Client: My target is a PTS EIIB type-2 domain-containing protein from Bacillota, possibly just one domain of it: MKKKILVACGAGVCTSTVALQKLQAKMAEEGLADQVAYGQCSVADLPMNAENYDVVVTTSRVEGDYGTPVVFGLPFITSIGMDDCVDEILDILEL

The starting binder is this nanobody: QVQLQESGGGLVQPGGSLRLSCAASGDISNFFSIGWYRQSPGKQRELVATIDSDGLPYHVYSVKGRFTISRENAKNAWYLQMNSLKPEDTGVYYCHALSFDLRHSWGQGTQVTVSS

In silico complex, binder last:
């Protein structure tokens, strides 16, 4: 059964596509591409969407509890610290 | 292209405080993020703290509660208040800005040394 990752960006800036592309590349490098599925939304839509996913990766700082773990995904934009961020995601997903 | 210059580094005893400043050559209100990174000898550069385009700060776990990032848009500057410094905080601190077109700007670095 595939684990589901939601990538979210802040209003007015859509960096989630960049982060998603980087994350997909890292999952393929780890041999995990067929074990994960992805969605995208804005941060404003997190209350509606987060419960359908196993982890949320944001490109901006968010506040609140959405019932799903949230990982701060700035490393996927900066390319600094991506391996640590991926490790956190994999720990949450138990992969 | 924005130029960044750090100041405020130095030698301090454990438990002490320093305040780093980053001066930018232009307007800082329209960056995707601004922040601070550090590099200890023999290690890769690592994130310390950021402020995003909405003004929300983020601090990595190892400095949370001890360091505080802040900014002054009117002065084109941002700061890192470092309290309760530990020897593990020793390193070169770089200010950083990331534009919305994903261009990086870095300062030249300021040395922070925490030792007894």

How does it sit on the target?

Consultant: Every structure and outcome here reflects a computational prediction rather than a laboratory measurement. Numbering runs sequentially along each chain, without an antibody scheme.

In the binder's CDR1, F32 lies against target V13, T15, T59 and I77. CDR2 gathers around target R61: D52 hydrogen-bonds to its backbone, L56 and Y58 rest against it, and Y58 also meets target F72. In CDR3, L98, F100, L102 and H104 touch target I77, V13, V18 and T78, respectively. Framework residues Y37 and W106 cover target I80.

Each step mutates the binder and is compared with the best design so far, the reference.

Client: What happens with F32→H and L102→Y together?

Consultant: The pair is predicted to bind worse. It puts a smaller, more polar ring beside target V13 and I77, and a bulkier side chain beside target V18. Either could disturb the fit, but no reliable pose emerges and their effects cannot be separated.

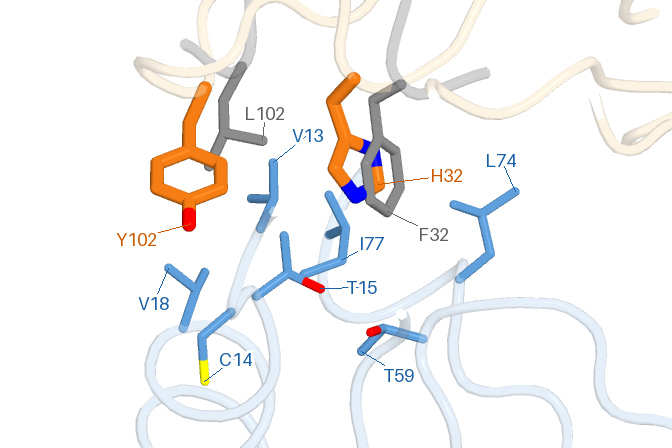
F32→H and L102→Y near target V13, T15, V18, T59 and I77, with old side chains gray, new ones orange and target residues blue. Throughout, dashed lines are the polar contacts of just the one model drawn; the text goes by what most predictions agree on, which may be fewer bonds.

Client: And H104→T?

Consultant: The modelled interaction gets weaker. Histidine reached target T78, and the short, branched threonine may not, though the variant's placement is too uncertain to tell.

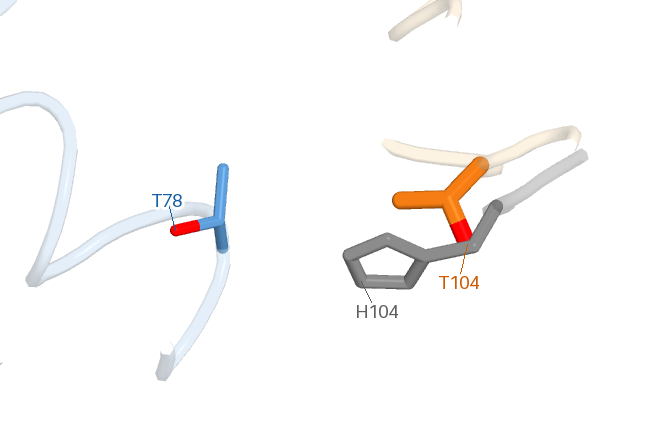
H104→T beside target T78.

Client: What about S33→Y in CDR1?

Consultant: It is predicted to bind better and becomes the reference. Serine only grazed target L74. Tyrosine lies against target F72 and L74 and hydrogen-bonds to the backbone of target T59 and R61. Its ring seems to fill a hydrophobic space while carrying a hydroxyl out to the main chain.

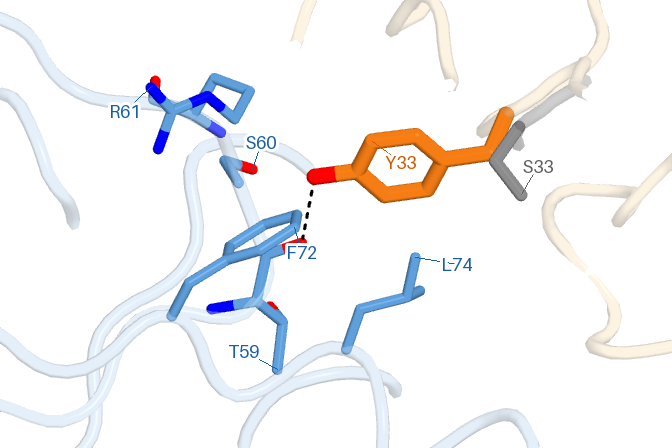
S33→Y among target T59, S60, R61, F72 and L74.

Client: How does L98→A fare in CDR3?

Consultant: It is predicted to be strongly deleterious. Leucine made a nonpolar contact with target I77. Alanine probably leaves a gap there, although there is no dependable structure to confirm it.

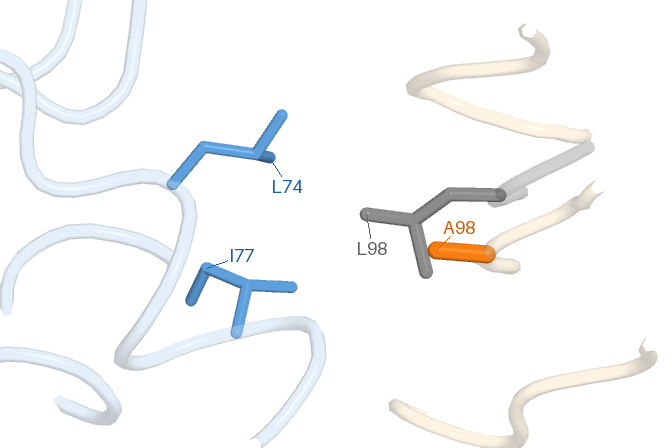
L98→A near target L74 and I77.

Client: What does P57→V do in CDR2?

Consultant: The modelled interaction gets much weaker. Proline hardly met target R61, and the variant has no clear pose, so contacts do not explain this. Proline's restricted backbone may help shape the loop.

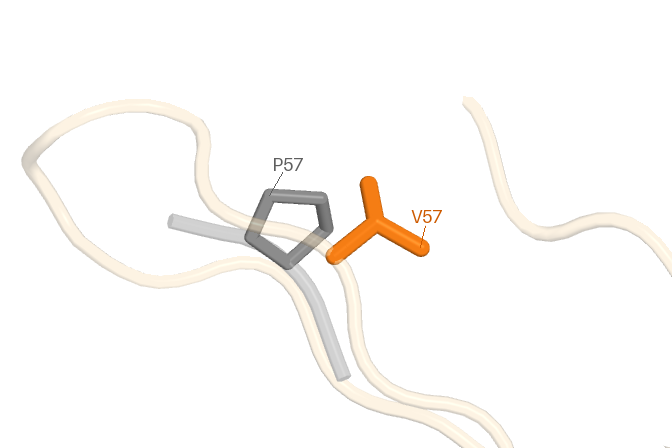
P57→V, with no target residue close enough to draw.

Client: And its neighbour, Y58→F?

Consultant: That mutation is predicted to be neutral, so Y58 stays. Both rings lie against target R61 and F72, suggesting that the hydroxyl adds little.

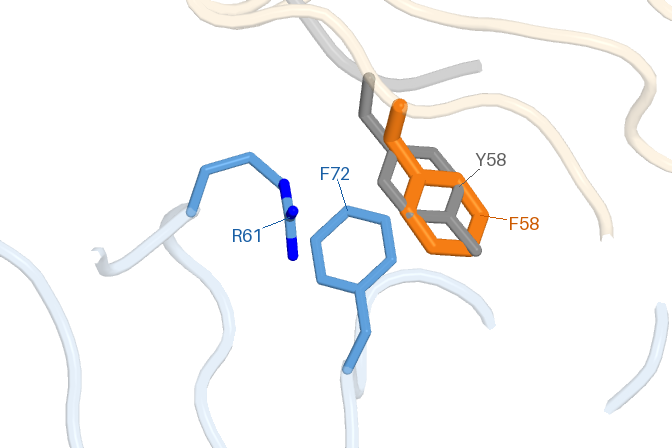
Y58→F beside target R61 and F72.

Client: What about L98→Q?

Consultant: This variant is predicted to bind far worse. It cannot be placed reliably, but a polar amide is plausibly a poor substitute for leucine against target I77, even with more length than alanine.

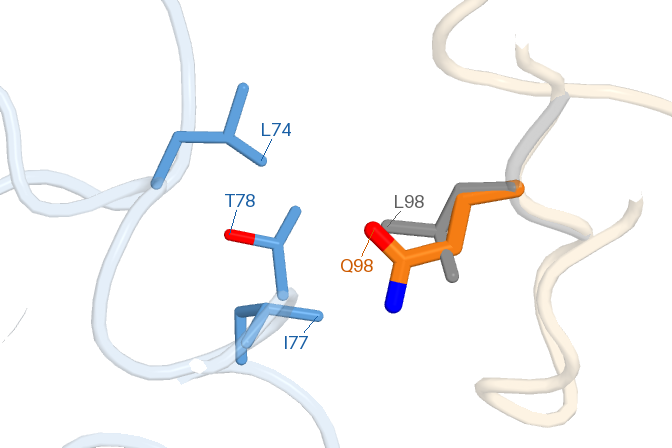
L98→Q laid onto the earlier design's pose, near target L74, I77 and T78.

Client: How does H104→Q turn out?

Consultant: The modelled interaction gets stronger, and Q104 joins Y33 in the reference. In the previous reference, histidine touched target T78 and hydrogen-bonded to the backbone of target I77. Glutamine still touches T78 but bonds to that residue's backbone instead, while binder Y33 gains contact with target R61. A flexible amide may suit this backbone better than a rigid ring or a short threonine.

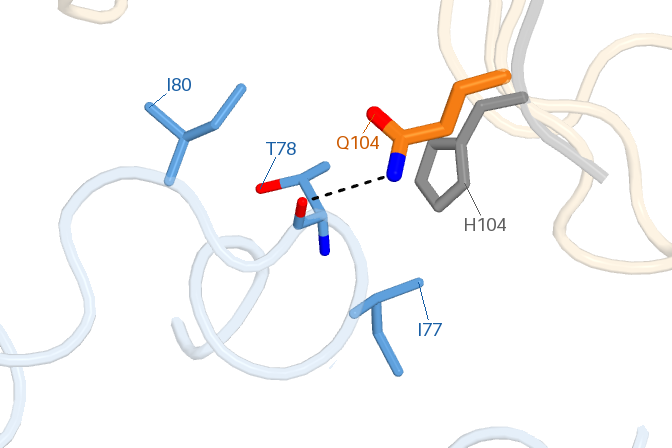
H104→Q near target I77, T78 and I80.

Client: What happens with L98→I?

Consultant: It is predicted to be deleterious. Isoleucine still meets target I77, but binder Y33 no longer rests against target R61. Since isoleucine is also hydrophobic but branches nearer the backbone, leucine's shape appears to matter too.

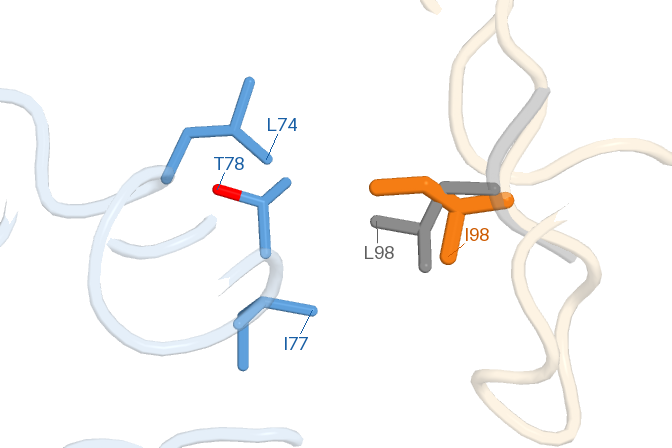
L98→I near target L74, I77 and T78.

Client: And D52→E in CDR2?

Consultant: Predicted binding is about the same, and the reference stands. By now aspartate only brushes target R61. The longer glutamate bonds to that residue's backbone and both touches and hydrogen-bonds to target S60. However, binder Y33 loses its bond and packing with R61, and binder L56 loses its R61 contact, so gains and losses may cancel.

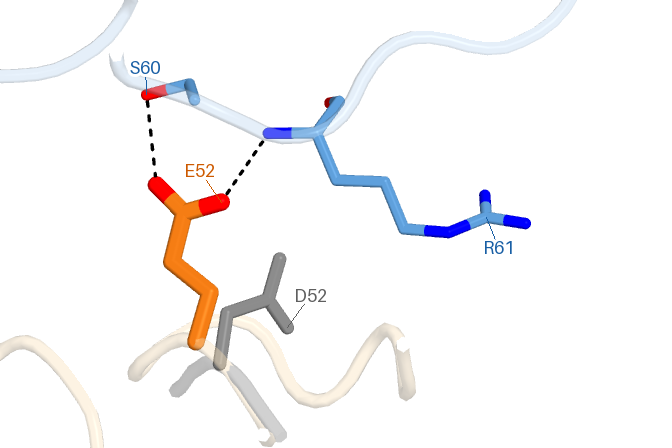
D52→E beside target S60 and R61.

Client: What does L56→M do?

Consultant: It is predicted to be neutral and is not kept. Methionine preserves leucine's contact with target R61 and extends to target E63, but a nonpolar chain against a charged residue may offer little.

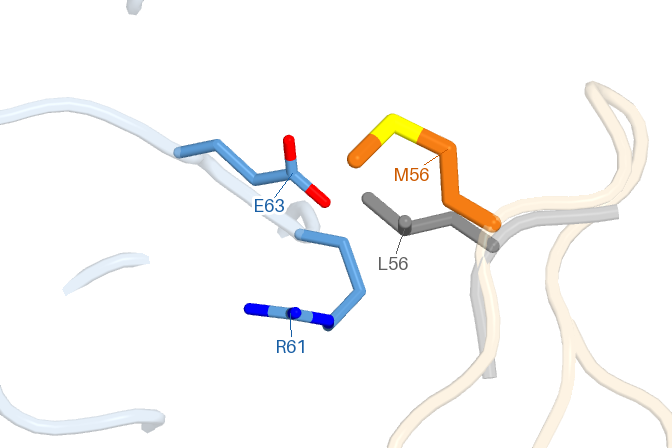
L56→M beside target R61 and E63.

Client: How about Y58→R?

Consultant: The design is predicted to bind worse. Arginine keeps the contact with target F72 but gives up target R61. Binder Y33 also loses its hold on R61, and binder T50 parts from F72. Replacing an aromatic ring with a positive charge beside another arginine is a plausible cause.

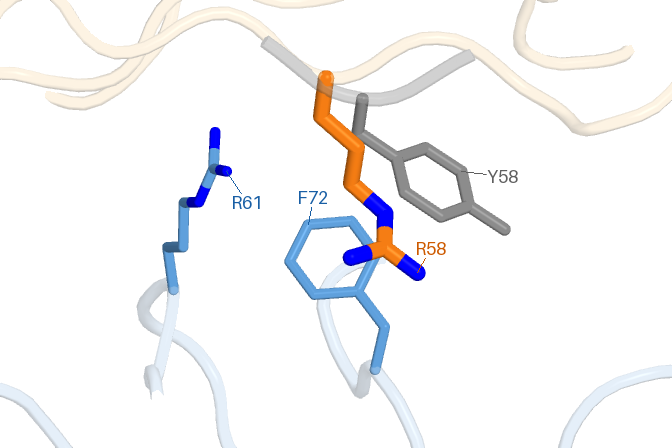
Y58→R beside target R61 and F72.

Client: And P57→E?

Consultant: The modelled interaction gets weaker. Like proline, glutamate only skims target R61, despite its complementary charge. Packing is lost between binder Y33 and target R61, and between binder T50 and target F72. As with valine, this suggests that proline helps position other residues.

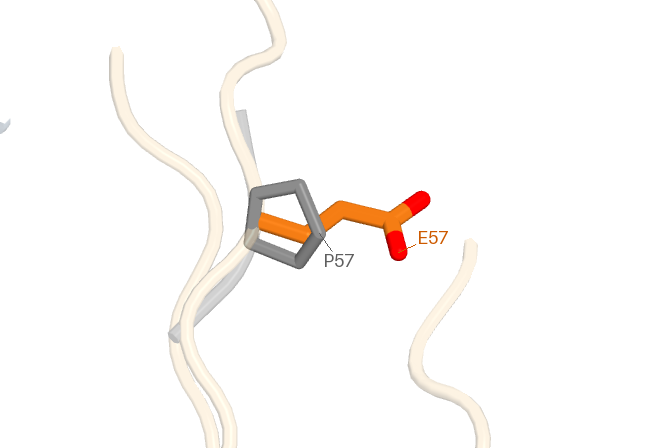
P57→E, with no target residue near enough to show.

Client: What comes of L56→Y?

Consultant: Predicted binding hardly changes, so leucine stays. Where leucine rested against target R61, tyrosine only grazes it and target E63, and binder Y33 loses its bond and packing with R61. The contacts do not explain why those losses are tolerated.

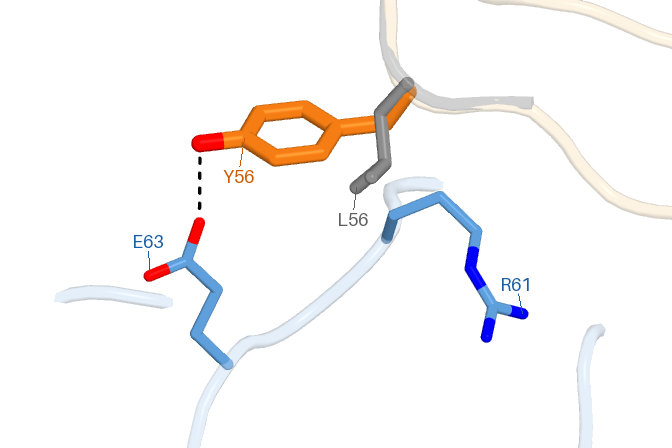
L56→Y near target R61 and E63.

Client: What about L102→W in CDR3?

Consultant: This step is predicted to be deleterious. In the reference, leucine lightly touches target T15, V18 and I77. Tryptophan presses against them, but binder Y33 loses its packing with target R61. The bulky ring may shift the binder, so added local contact need not help the whole interface.

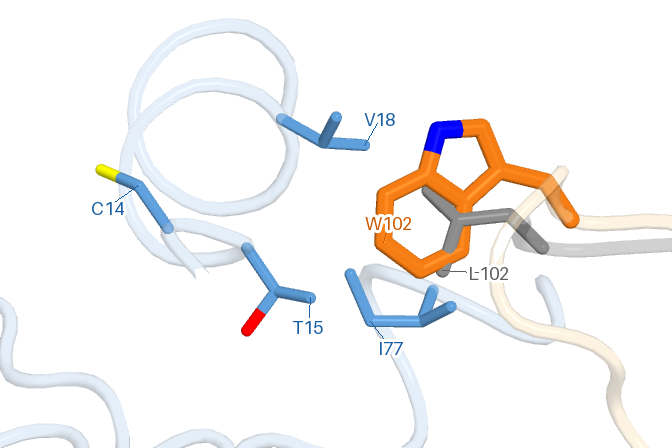
L102→W near target C14, T15, V18 and I77.

Client: And D52→E combined with D54→N?

Consultant: Together they are predicted to be beneficial, and both enter the reference. Glutamate again replaces a marginal contact with bonds to target S60 and the R61 backbone. This time, binder Y33's packing against R61 is the only loss. Binder position 54 has no stable target contact before or after. Since D52→E alone was neutral on the same reference, N54 appears to help indirectly, perhaps by removing a negative charge near E52. Its effect alone is unknown.

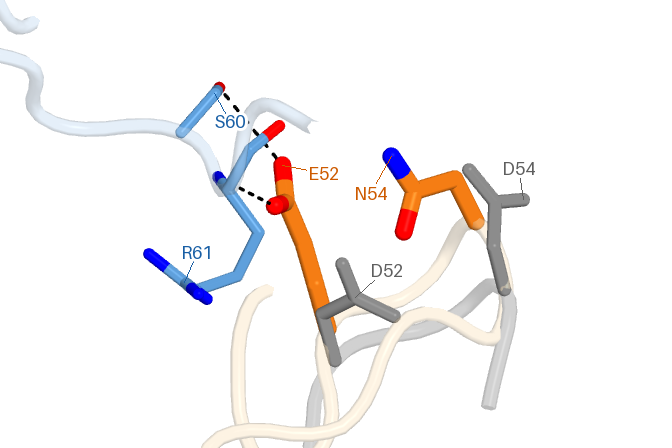
D52→E and D54→N with target S60 and R61.

Client: How does F32→W fare?

Consultant: It is predicted to bind better and is carried forward. In the previous reference, phenylalanine lay firmly against only target T15. Tryptophan spans target V13, T15, T59 and I77, so its broader ring probably fills this patch more fully. Elsewhere, the backbone of binder P57 gains a hydrogen bond to target R61, while binder L102 loses its packing with target V18.

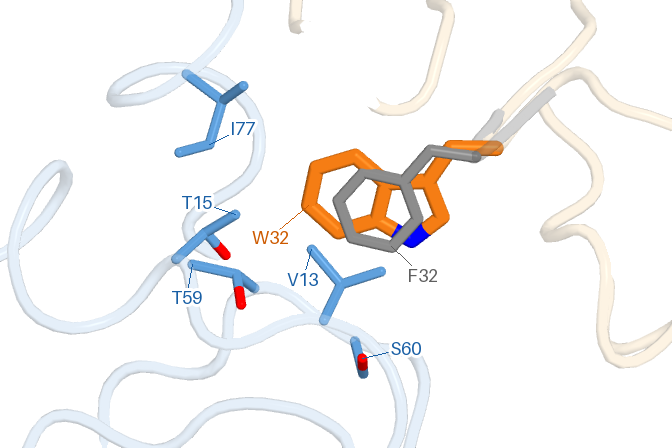
F32→W among target V13, T15, T59, S60 and I77.

Client: What does Y58→F do on this reference?

Consultant: Again it is predicted to be neutral, and tyrosine stays. The contacts with target R61 and F72 persist, supporting the idea that the ring does the work.

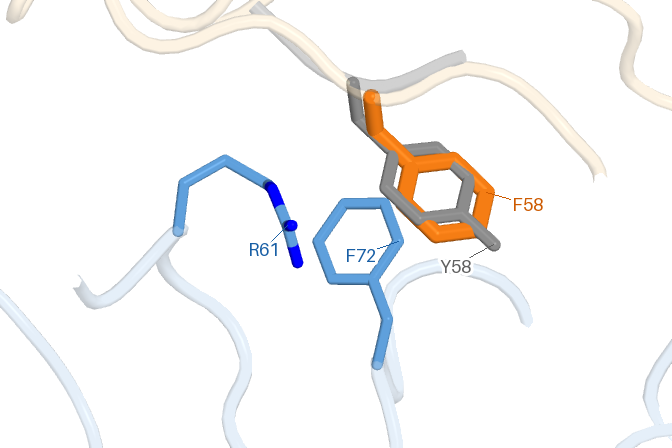
Y58→F with target R61 and F72.

Client: And Y33→P?

Consultant: The modelled interaction gets far weaker. Proline keeps contact with target L74 but loses target F72 and the bond to the backbone of target T59. In CDR2, T50 parts from F72, and E52 and P57 lose their bonds to target S60 and R61, respectively. Proline lacks tyrosine's reach and hydroxyl, and may also distort the binder's backbone.

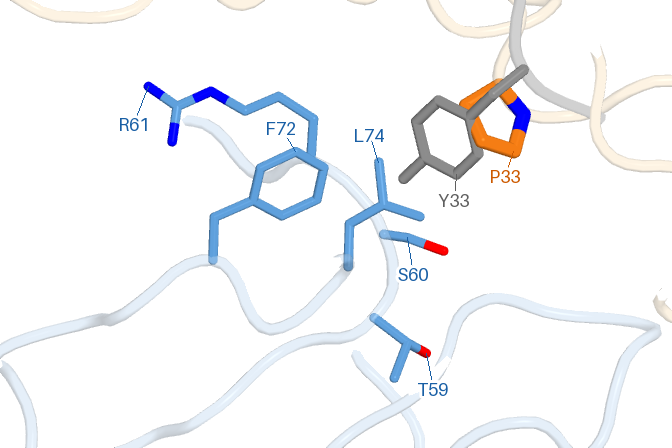
Y33→P among target T59, S60, R61, F72 and L74.

Client: Which design is best overall?

Consultant: The one carrying F32→W, S33→Y, D52→E, D54→N and H104→Q. It is predicted to bind far better than the start, with a confidently modelled interface.

Its sequence is: QVQLQESGGGLVQPGGSLRLSCAASGDISNFWYIGWYRQSPGKQRELVATIESNGLPYHVYSVKGRFTISRENAKNAWYLQMNSLKPEDTGVYYCHALSFDLRQSWGQGTQVTVSS

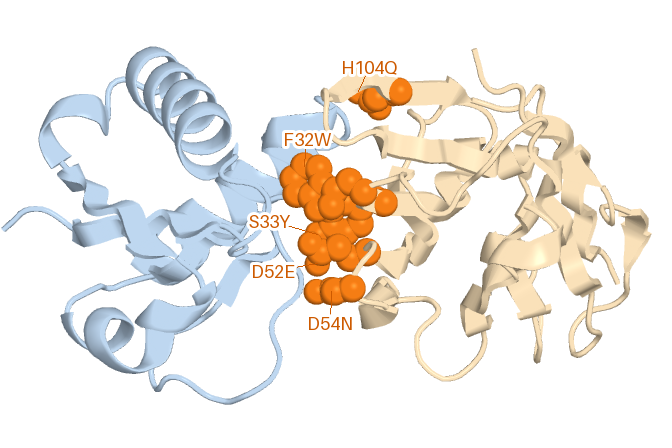
The final complex, with the target pale blue, the binder pale orange and side chains that differ from the start as orange spheres.

Client: So what does this target want from a binder?

Consultant: The predictions favor close hydrophobic packing combined with hydrogen bonds to the target's backbone. In CDR1, that means tryptophan at 32 over target V13, T15, T59 and I77, and tyrosine at 33 reaching target F72, L74 and the T59 backbone. In CDR2, they favor glutamate at 52 paired with asparagine at 54, proline at 57, and tyrosine or phenylalanine at 58, while 56 accepts leucine, methionine or tyrosine. In CDR3, they favor leucine at 98 against target I77 and glutamine at 104 bonding to the backbone of target T78. Binder Y37, T50, F100 and W106 also make contact but were never varied.

The predictions argue against replacing L98, even with isoleucine, or giving up P57. They also disfavor proline at 33, arginine at 58, threonine at 104 and the bulk of tryptophan at 102.